The target is a CoA-binding domain-containing protein from Campylobacter, possibly just one domain of it, with this sequence: MRDILNSMKNIAVVGFSPDASKSSNIVGNYLIDQGFNVYPVYPKEGEIRGHKIYQRLTDIKDMIDTVVMFRKGEFALTLLEEVKTVGAKNFWLQLGIINDEAKQKAEEFGINFIQDACIMIEHKKEK

Its binding site is made of loops, parts of helices and a little strand. The starting design is a helical minibinder of 65 residues: GLPDLDNLSDEEFYQVLDKYIEYRLKGIKMSEEEKKFFSEFEKKSMLRMAKELRKRGIKVADVMY

Modelled complex:
């Protein structure tokens, strides 16, 4: 856990909703507040706090070390292929999101995998 | 006014959670005041919310994300 948290710098947040009532917005904004380079990925165009919203993870041309997913667990395998494509080292499925098949596949790819944990809560523990 | 989110009784917690679930699952549009209230509720209660949703057989992602 600590090694993954210490490796984070450029974070793609997949499912970063602009709706302030959603947990994905809360956690995404926390990551921005902590000084990470945050790349929102969401199907609507626009910006979140001056950060361009990308339609797909693979549209991001900057280096991404960490991908955080706020989507249903059934999308984790599809997103994992994109995580591999962009060269990310960490793939984090948020609280309440589990996909054990994606876990096995991430291990085969050598990608650090976390599921069913809130990155904001874990980051607060290590500060 | 709205309940004090720092010291919710169990009854108050379940009442707030039930309303939040209803809004999310039925697609009811929140006012700006409701969005602010539920944002603070989630910040304080995220783990407890997820645990309760699981007990009810409700997918966390359908409600919280």
């Amino acid at each position: 856990m600590r090694d993954i948290l210490n490796s984070m710098k450029n974070i793609a947040v997949v499912g970063f909703s602009p709706d302030a009532s959603k947990s994905s917005n809360i956690v995404g904004n926390y990551l921005i507040d902590q000084g990470f380079n945050v790349y929102p990925v969401y199907p609507k165009e626009g910006e979140i706090r001056g950060h361009k919203i990308y339609q797909r993870l693979t549209d991001i041309k900057d280096m991404i070390d960490t991908v955080v997913m706020f989507r249903k667990g059934e999308f984790a395998l599809t997103l994992l292929e994109e995580v591999k494509t962009v060269g990310a080292k960490n793939f984090w499925l948020q609280l309440g999101i589990i996909n054990d098949e994606a876990k096995q596949k991430a291990e085969e790819f050598g990608i650090n995998f976390i599921q069913d944990a809130c990155i904001m809560i874990e980051h607060k523990k290590e500060k | 006014g709205l309940p004090d989110l720092d010291n919710l009784s169990d009854e108050e917690f379940y009442q707030v959670l039930d309303k939040y679930i209803e809004y999310r699952l039925k697609g009811i549009k929140m006012s700006e005041e409701e969005k602010k209230f539920f944002s603070e509720f989630e910040k304080k209660s995220m783990l407890r919310m997820a645990k309760e949703l699981r007990k009810r057989g409700i997918k966390v992602a359908d409600v919280m994300y």

On the target, the site includes a largely polar stretch from Asp19 to Ser24, hydrophobic residues such as Ile26, Val27, Leu95 and Ile121, and the charged Lys72 and Asp116. All structures and binding changes here come from a model's prediction of each variant's interface, not from measurement. Each mutant is built on, and compared with, the best design so far, called the working design.

What does E42R do in the binder's second helix? Glu42 hydrogen-bonds to the backbone and side chain of target Ser23 and rests against Ile26. Predicted affinity falls sharply, and the starting design stays. The model cannot place this mutant with confidence, so it is only a guess that arginine is too long for the spot.

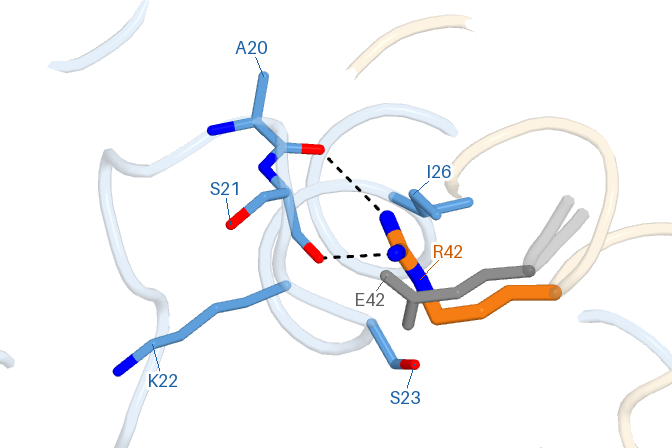
E42R near target Ala20 to Ser23 and Ile26, with the old side chain gray, the new one orange and target residues blue. Here and below, any dashes link polar atoms that lie close in one sampled model; the text goes by what most predictions agree on, which may be fewer bonds.

What about E42Q, which swaps the same glutamate beside target Ser23 and Ile26 for its amide? This is a large predicted gain, and the mutant becomes the working design. Gln42 keeps the old contacts and adds a hydrogen bond to the backbone of target Ser21, although binder Arg24 gives up its salt bridge to target Asp19 and its bond to Ser21. Glutamine probably suits the position because it matches glutamate in size but can donate hydrogen bonds as well as accept them.

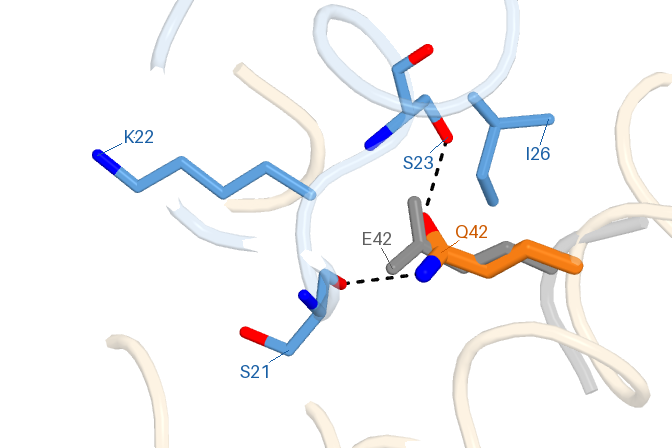
E42Q with target Ser21, Lys22, Ser23 and Ile26.

How does V60L fare in the third helix? Binder Val60 lies against target Gly96. The mutant ranks lower and is dropped. Leucine reaches target Leu95 as well, but binder Met46 loses touch with target Val27, and binder Tyr65 with target Gln94. The extra bulk may nudge the binder out of position.

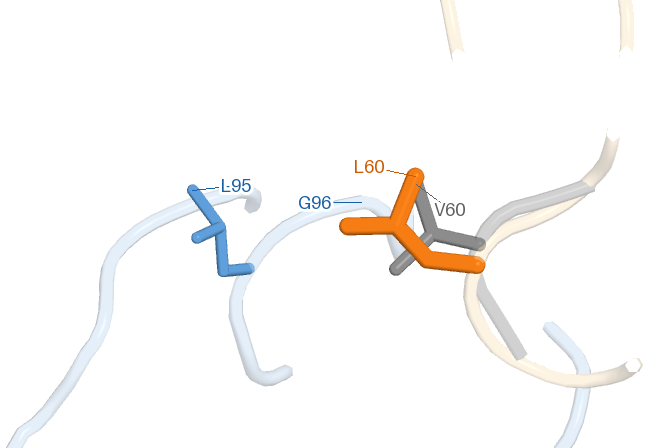
V60L beside target Leu95 and Gly96.

What happens with Y20Q/S39A? Tyr20, in the binder's first helix, hydrogen-bonds to the backbone of target Ser21, while Ser39, in the second, only grazes target Ala20 and Ile26. Predicted affinity is about unchanged, and neither mutation is kept. Gln20 has no lasting contact and Ala39 remains marginal, but binder Arg24 now hydrogen-bonds to target Ser21, which may compensate for the missing tyrosine.

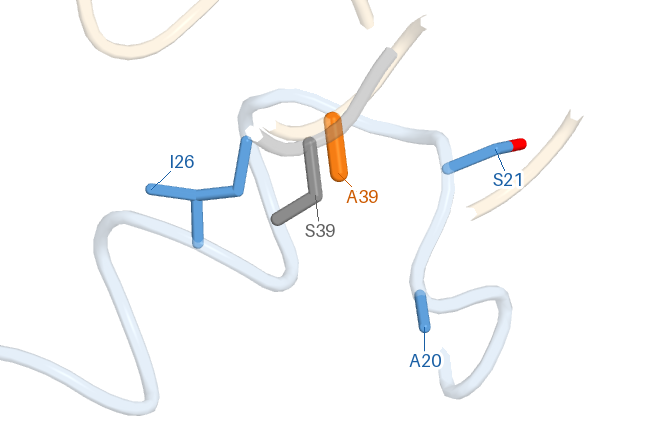
S39A with target Ala20, Ser21 and Ile26.

And Y65E, at the binder's C-terminus? Tyr65 nestles among target Ser23, Ser24, Phe70, Gln94 and Ile97 and hydrogen-bonds to the backbone of Leu95. The calculation strongly disfavors the change. Glu65 makes hydrogen bonds to target Ser23 and Ser24 but no longer reaches Gln94, Leu95 or Ile97. New polar bonds apparently cannot replace a ring that spans this part of the site.

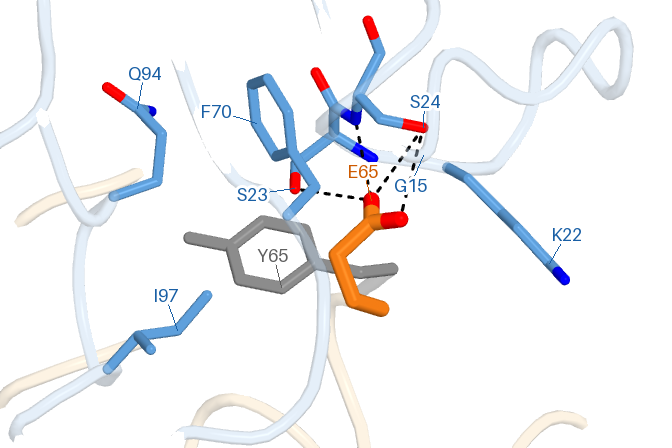
Y65E among target residues including Ser23, Ser24, Phe70, Gln94 and Ile97.

What if V60H puts a polar ring where valine meets target Gly96? The result is a predicted loss, so valine stays. Like leucine, histidine touches target Leu95 and Gly96 while binder Met46 parts from target Val27. Binder Gln42 also loses its bond to the side chain of target Ser23. Similar results from such different residues suggest that size is the problem.

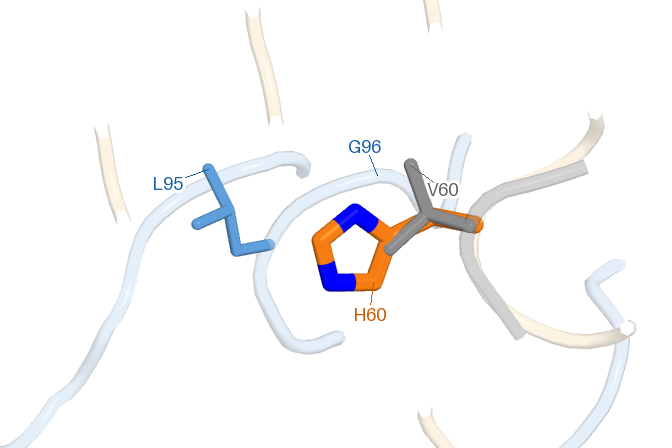
V60H beside target Leu95 and Gly96.

What comes of replacing two second-helix lysines in K35L/K43E? Lys35 leans on target Ser21, and Lys43 on target Ile26. Predicted affinity rises, and both mutations join the working design. Leu35 covers target Ala20 as well as Ser21, Glu43 meets target Met120, and binder Met46 trades target Met120 for Leu95. Better nonpolar packing or less positive charge near the target's lysines could be responsible, but neither mutation can be credited alone.

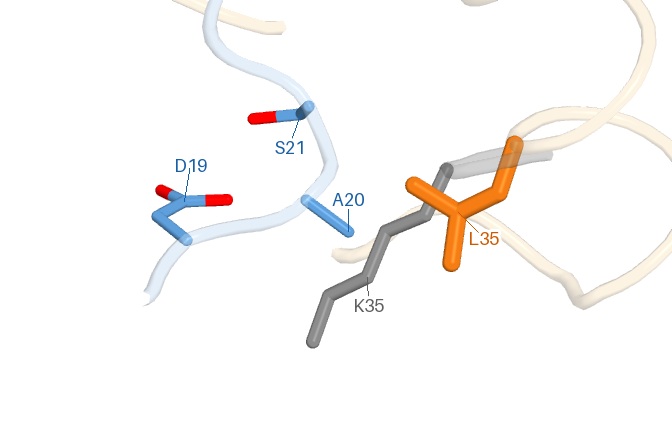
K35L with target Asp19, Ala20 and Ser21.

How does that new leucine, lying over target Ala20 and Ser21, compare with tyrosine in L35Y? The mutant ranks far lower. Tyr35 retains only the Ser21 contact, and binder Met46 comes away from target Val27. A rigid ring may fit this loop less closely than leucine does.

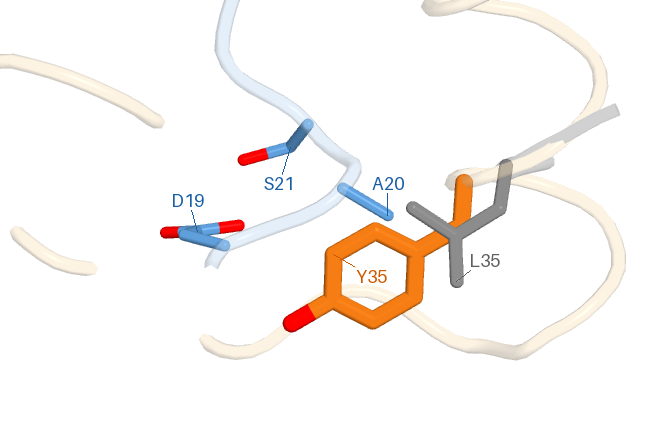
L35Y with target Asp19, Ala20 and Ser21.

What is the effect of I28L/K59D? Both residues sit in binder loops, and neither touches the target consistently. The pair is disfavored by the calculation and set aside. Leu28 still has no regular partner and Asp59 just brushes target Lys72, so the contacts do not explain the result.

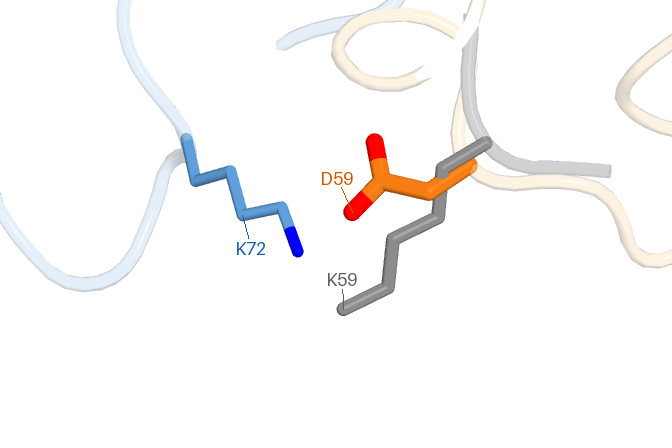
K59D and target Lys72.

What if lysine returns to position 35 as part of L35K/S39A? Binder Leu35 contacts target Ala20 and Ser21, while Ser39 skims target Ile26. A large predicted loss follows. Lys35 gives up Ala20, Ala39 settles against Ile26, and binder Tyr65 loses its backbone bond to target Lys22. Poorer coverage of the target loop may contribute, though the two mutations cannot be separated here.

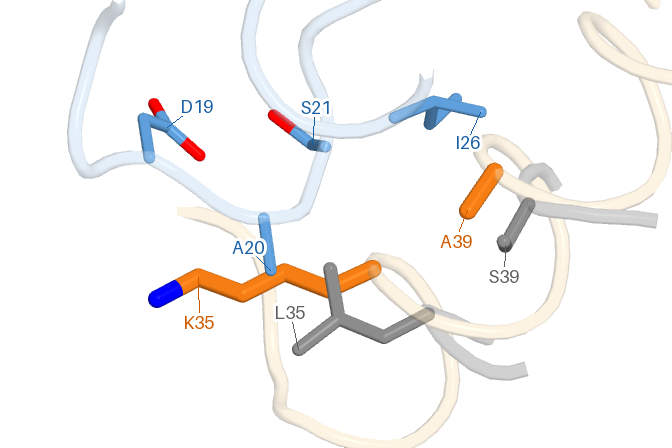
L35K/S39A with target Asp19, Ala20, Ser21 and Ile26.

Where does S39A/K59D rank? Binder Ser39 has only its light contact with target Ile26, and Lys59 has no steady partner. It ranks far below the working design. Asp59 lies against target Lys72, but binder Leu35 loses target Ala20 and binder Gln42 loses target Ile26. Those losses flank position 39, suggesting a shift in how the second helix sits.

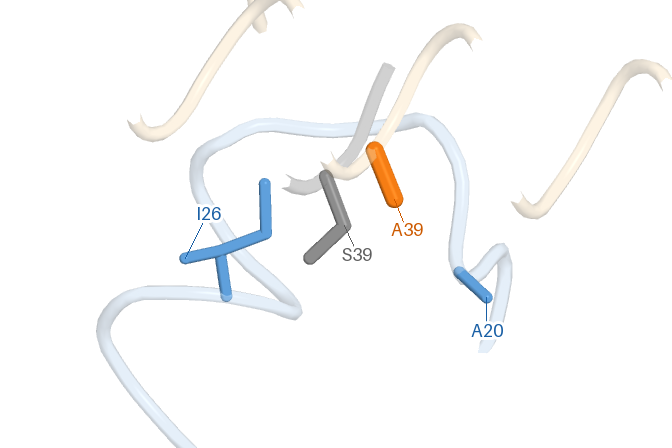
S39A near target Ala20 and Ile26.

What happens when R24L/E43I exchanges two charges for hydrophobic groups? Binder Arg24 rests against target Lys22 despite their like charges, and Glu43 touches target Met120. The pair is predicted to be very harmful. Leu24 hardly reaches target Ser21 and Lys22, and Ile43 contacts Ile26 instead of Met120. The lost packing may outweigh any relief from repulsion, but either mutation could be responsible.

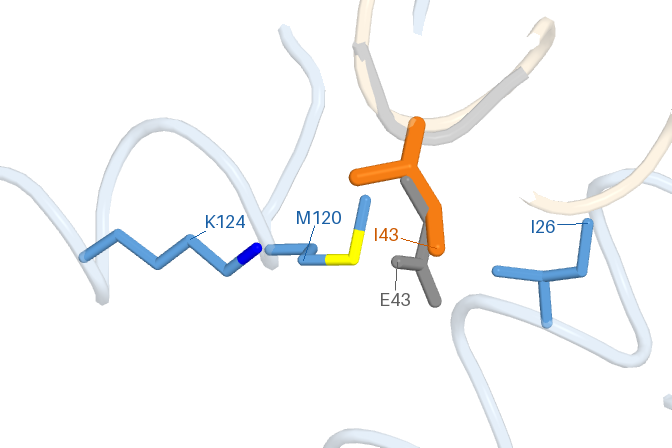
E43I with target Ile26, Met120 and Lys124.

How about M49I/K59D? Neither Met49, in the binder's second helix, nor Lys59 keeps a contact with the target. Predicted affinity falls. Asp59 forms a salt bridge with target Lys72 and Ile49 stays out of contact, while binder Tyr20 loses its bond to target Ser21. Beta-branched isoleucine suits helices less well than methionine, so an indirect effect is possible.

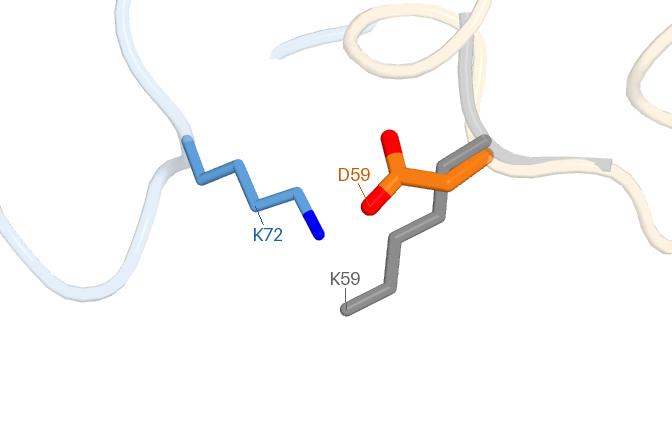
K59D shown with target Lys72.

What does Y20L/S39A change? Binder Tyr20 bonds to the backbone of target Ser21, and Ser39 sits at the edge of target Ile26. This mutant is heavily disfavored by the calculation. Leu20 finds no stable contact, and binder Arg24 takes over bonding to Ser21. As in S39A/K59D, binder Leu35 and Gln42 lose target Ala20 and Ile26 respectively, which casts suspicion on the shared alanine, although Y20Q/S39A is tolerated in the earlier working design.

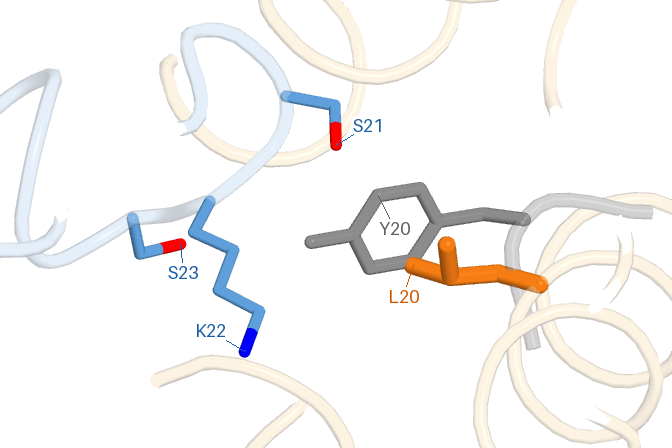
Y20L near target Ser21, Lys22 and Ser23.

What does K59D do alone, replacing a loop lysine with no regular target contact? It is predicted to be harmless but no real help, and is not kept. Asp59 only grazes target Lys72. The predicted losses of the pairs containing it therefore probably stem from I28L, S39A and M49I, either by themselves or in combination with K59D.

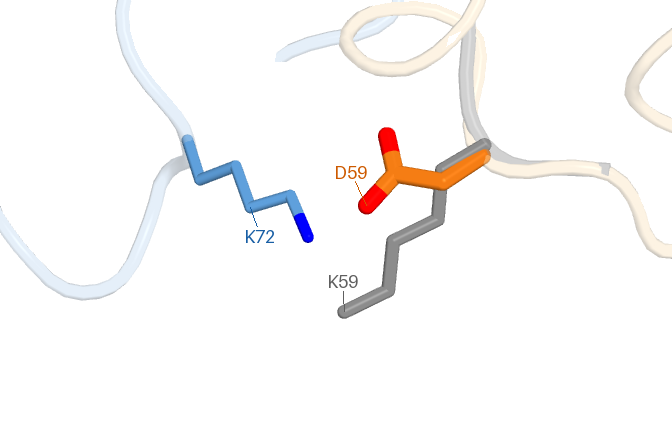
K59D alongside target Lys72.

How do the larger side chains of A50I/D62W fare? Binder Ala50 sits against target Leu95, and Asp62 forms a salt bridge with target Lys72. Predicted affinity drops steeply. The model finds no reliable arrangement for the complex, so crowding at Leu95 and removal of the charge pair are only possible explanations.

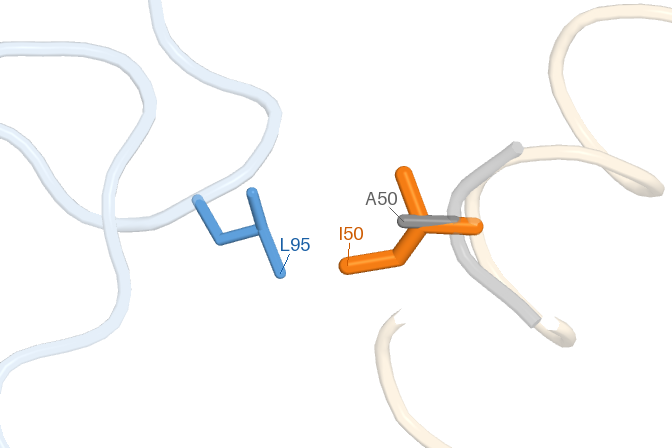
A50I beside target Leu95.

What about M46Y, midway along the second helix? Binder Met46 fits against target Val27, Leu95 and Cys118. The mutation brings a large predicted loss. Tyr46 nevertheless keeps those neighbors, adds target Ser23, Met120 and Ile121, and hydrogen-bonds to Gln94. The contacts do not account for the outcome, though a stiff ring may strain a space to which flexible methionine adapts.

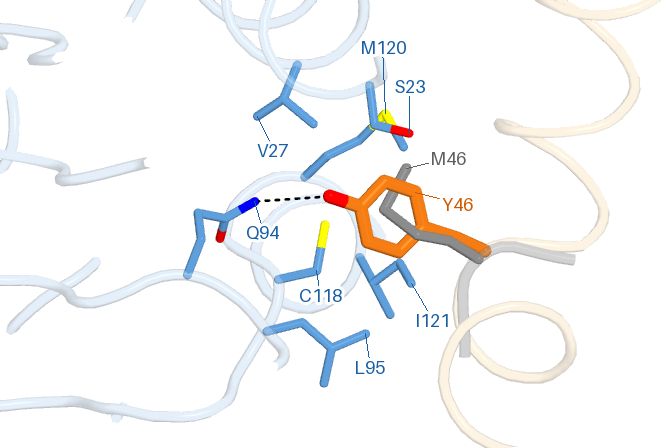
M46Y among target Ser23, Val27, Gln94, Leu95, Cys118, Met120 and Ile121.

How does the design respond to K51A? Binder Lys51 lies in the second helix without a lasting target contact. The ranking is about the same, and the working design stands. Ala51 makes no steady contact either, consistent with a position that contributes little to the interface.

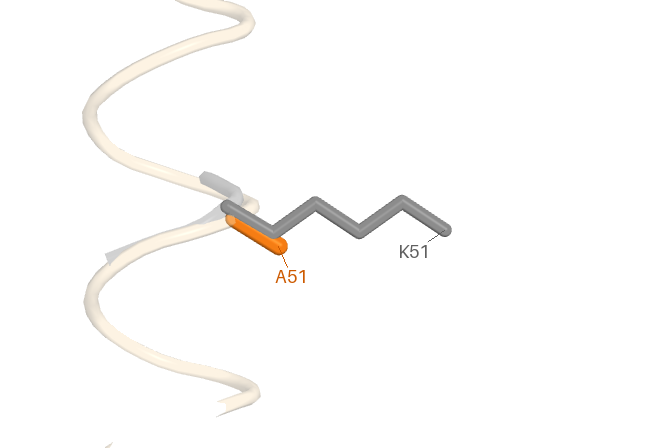
K51A, with no target residue close enough to be drawn.

What results from M46F/D62Y? Binder Met46 touches target Val27, Leu95 and Cys118, while Asp62 pairs with target Lys72. The calculation ranks this mutant much lower. Phe46 gains target Ser23, Ile26, Met120 and Ile121 but loses Leu95, and Tyr62 replaces the salt bridge with a hydrogen bond and packing. As with M46Y, a ring may fit poorly at 46, though the lost charge pair could also matter.

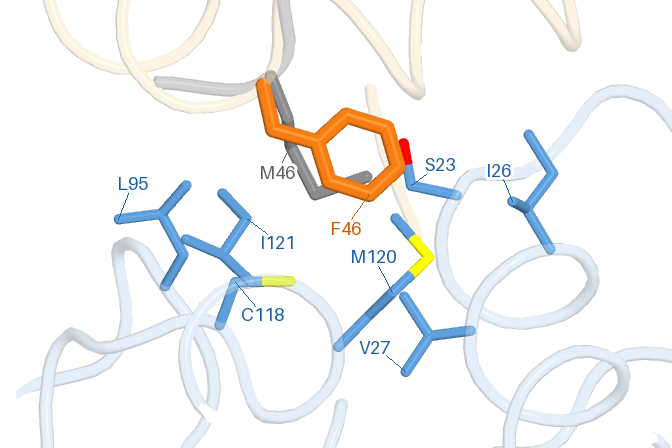
M46F among target Ser23, Ile26, Val27, Leu95, Cys118, Met120 and Ile121.

Which design ranks highest overall? It carries K35L/E42Q/K43E, ranks far above the start and has a confidently predicted interface: GLPDLDNLSDEEFYQVLDKYIEYRLKGIKMSEEELKFFSEFQEKSMLRMAKELRKRGIKVADVMY

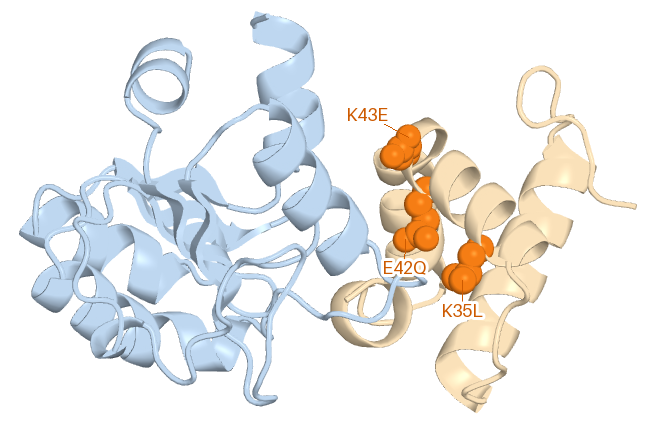
The final complex, with the target pale blue, the binder pale orange and the side chains changed by K35L/E42Q/K43E as orange spheres.

So what does this target want from a binder? Most clearly, the predictions favor a neutral amide at binder position 42, hydrogen-bonding to target Ser21 and Ser23. They also favor leucine at 35 over target Ala20 and Ser21, together with glutamate at 43 beside Met120. Flexible methionine is preferred at 46 against target Val27, Leu95 and Cys118, compact valine at 60 against Gly96, and tyrosine at 65 reaching from Ser23 to Leu95 and Ile97. In the model, binder Leu47 and Ala50 add nonpolar packing, Tyr20 bonds to target Ser21, and Arg54 and Asp62 pair with target Asp116 and Lys72, though none of these is tested alone.

The predictions argue against arginine at 42, aromatic rings at 35 or 46, larger residues at 60 and glutamate at 65. They also suggest keeping Ser39 in the final design, despite its light contact. Additional contacts alone do not raise predicted affinity, and the favored side chains appear to be those whose size and hydrogen bonding match the site.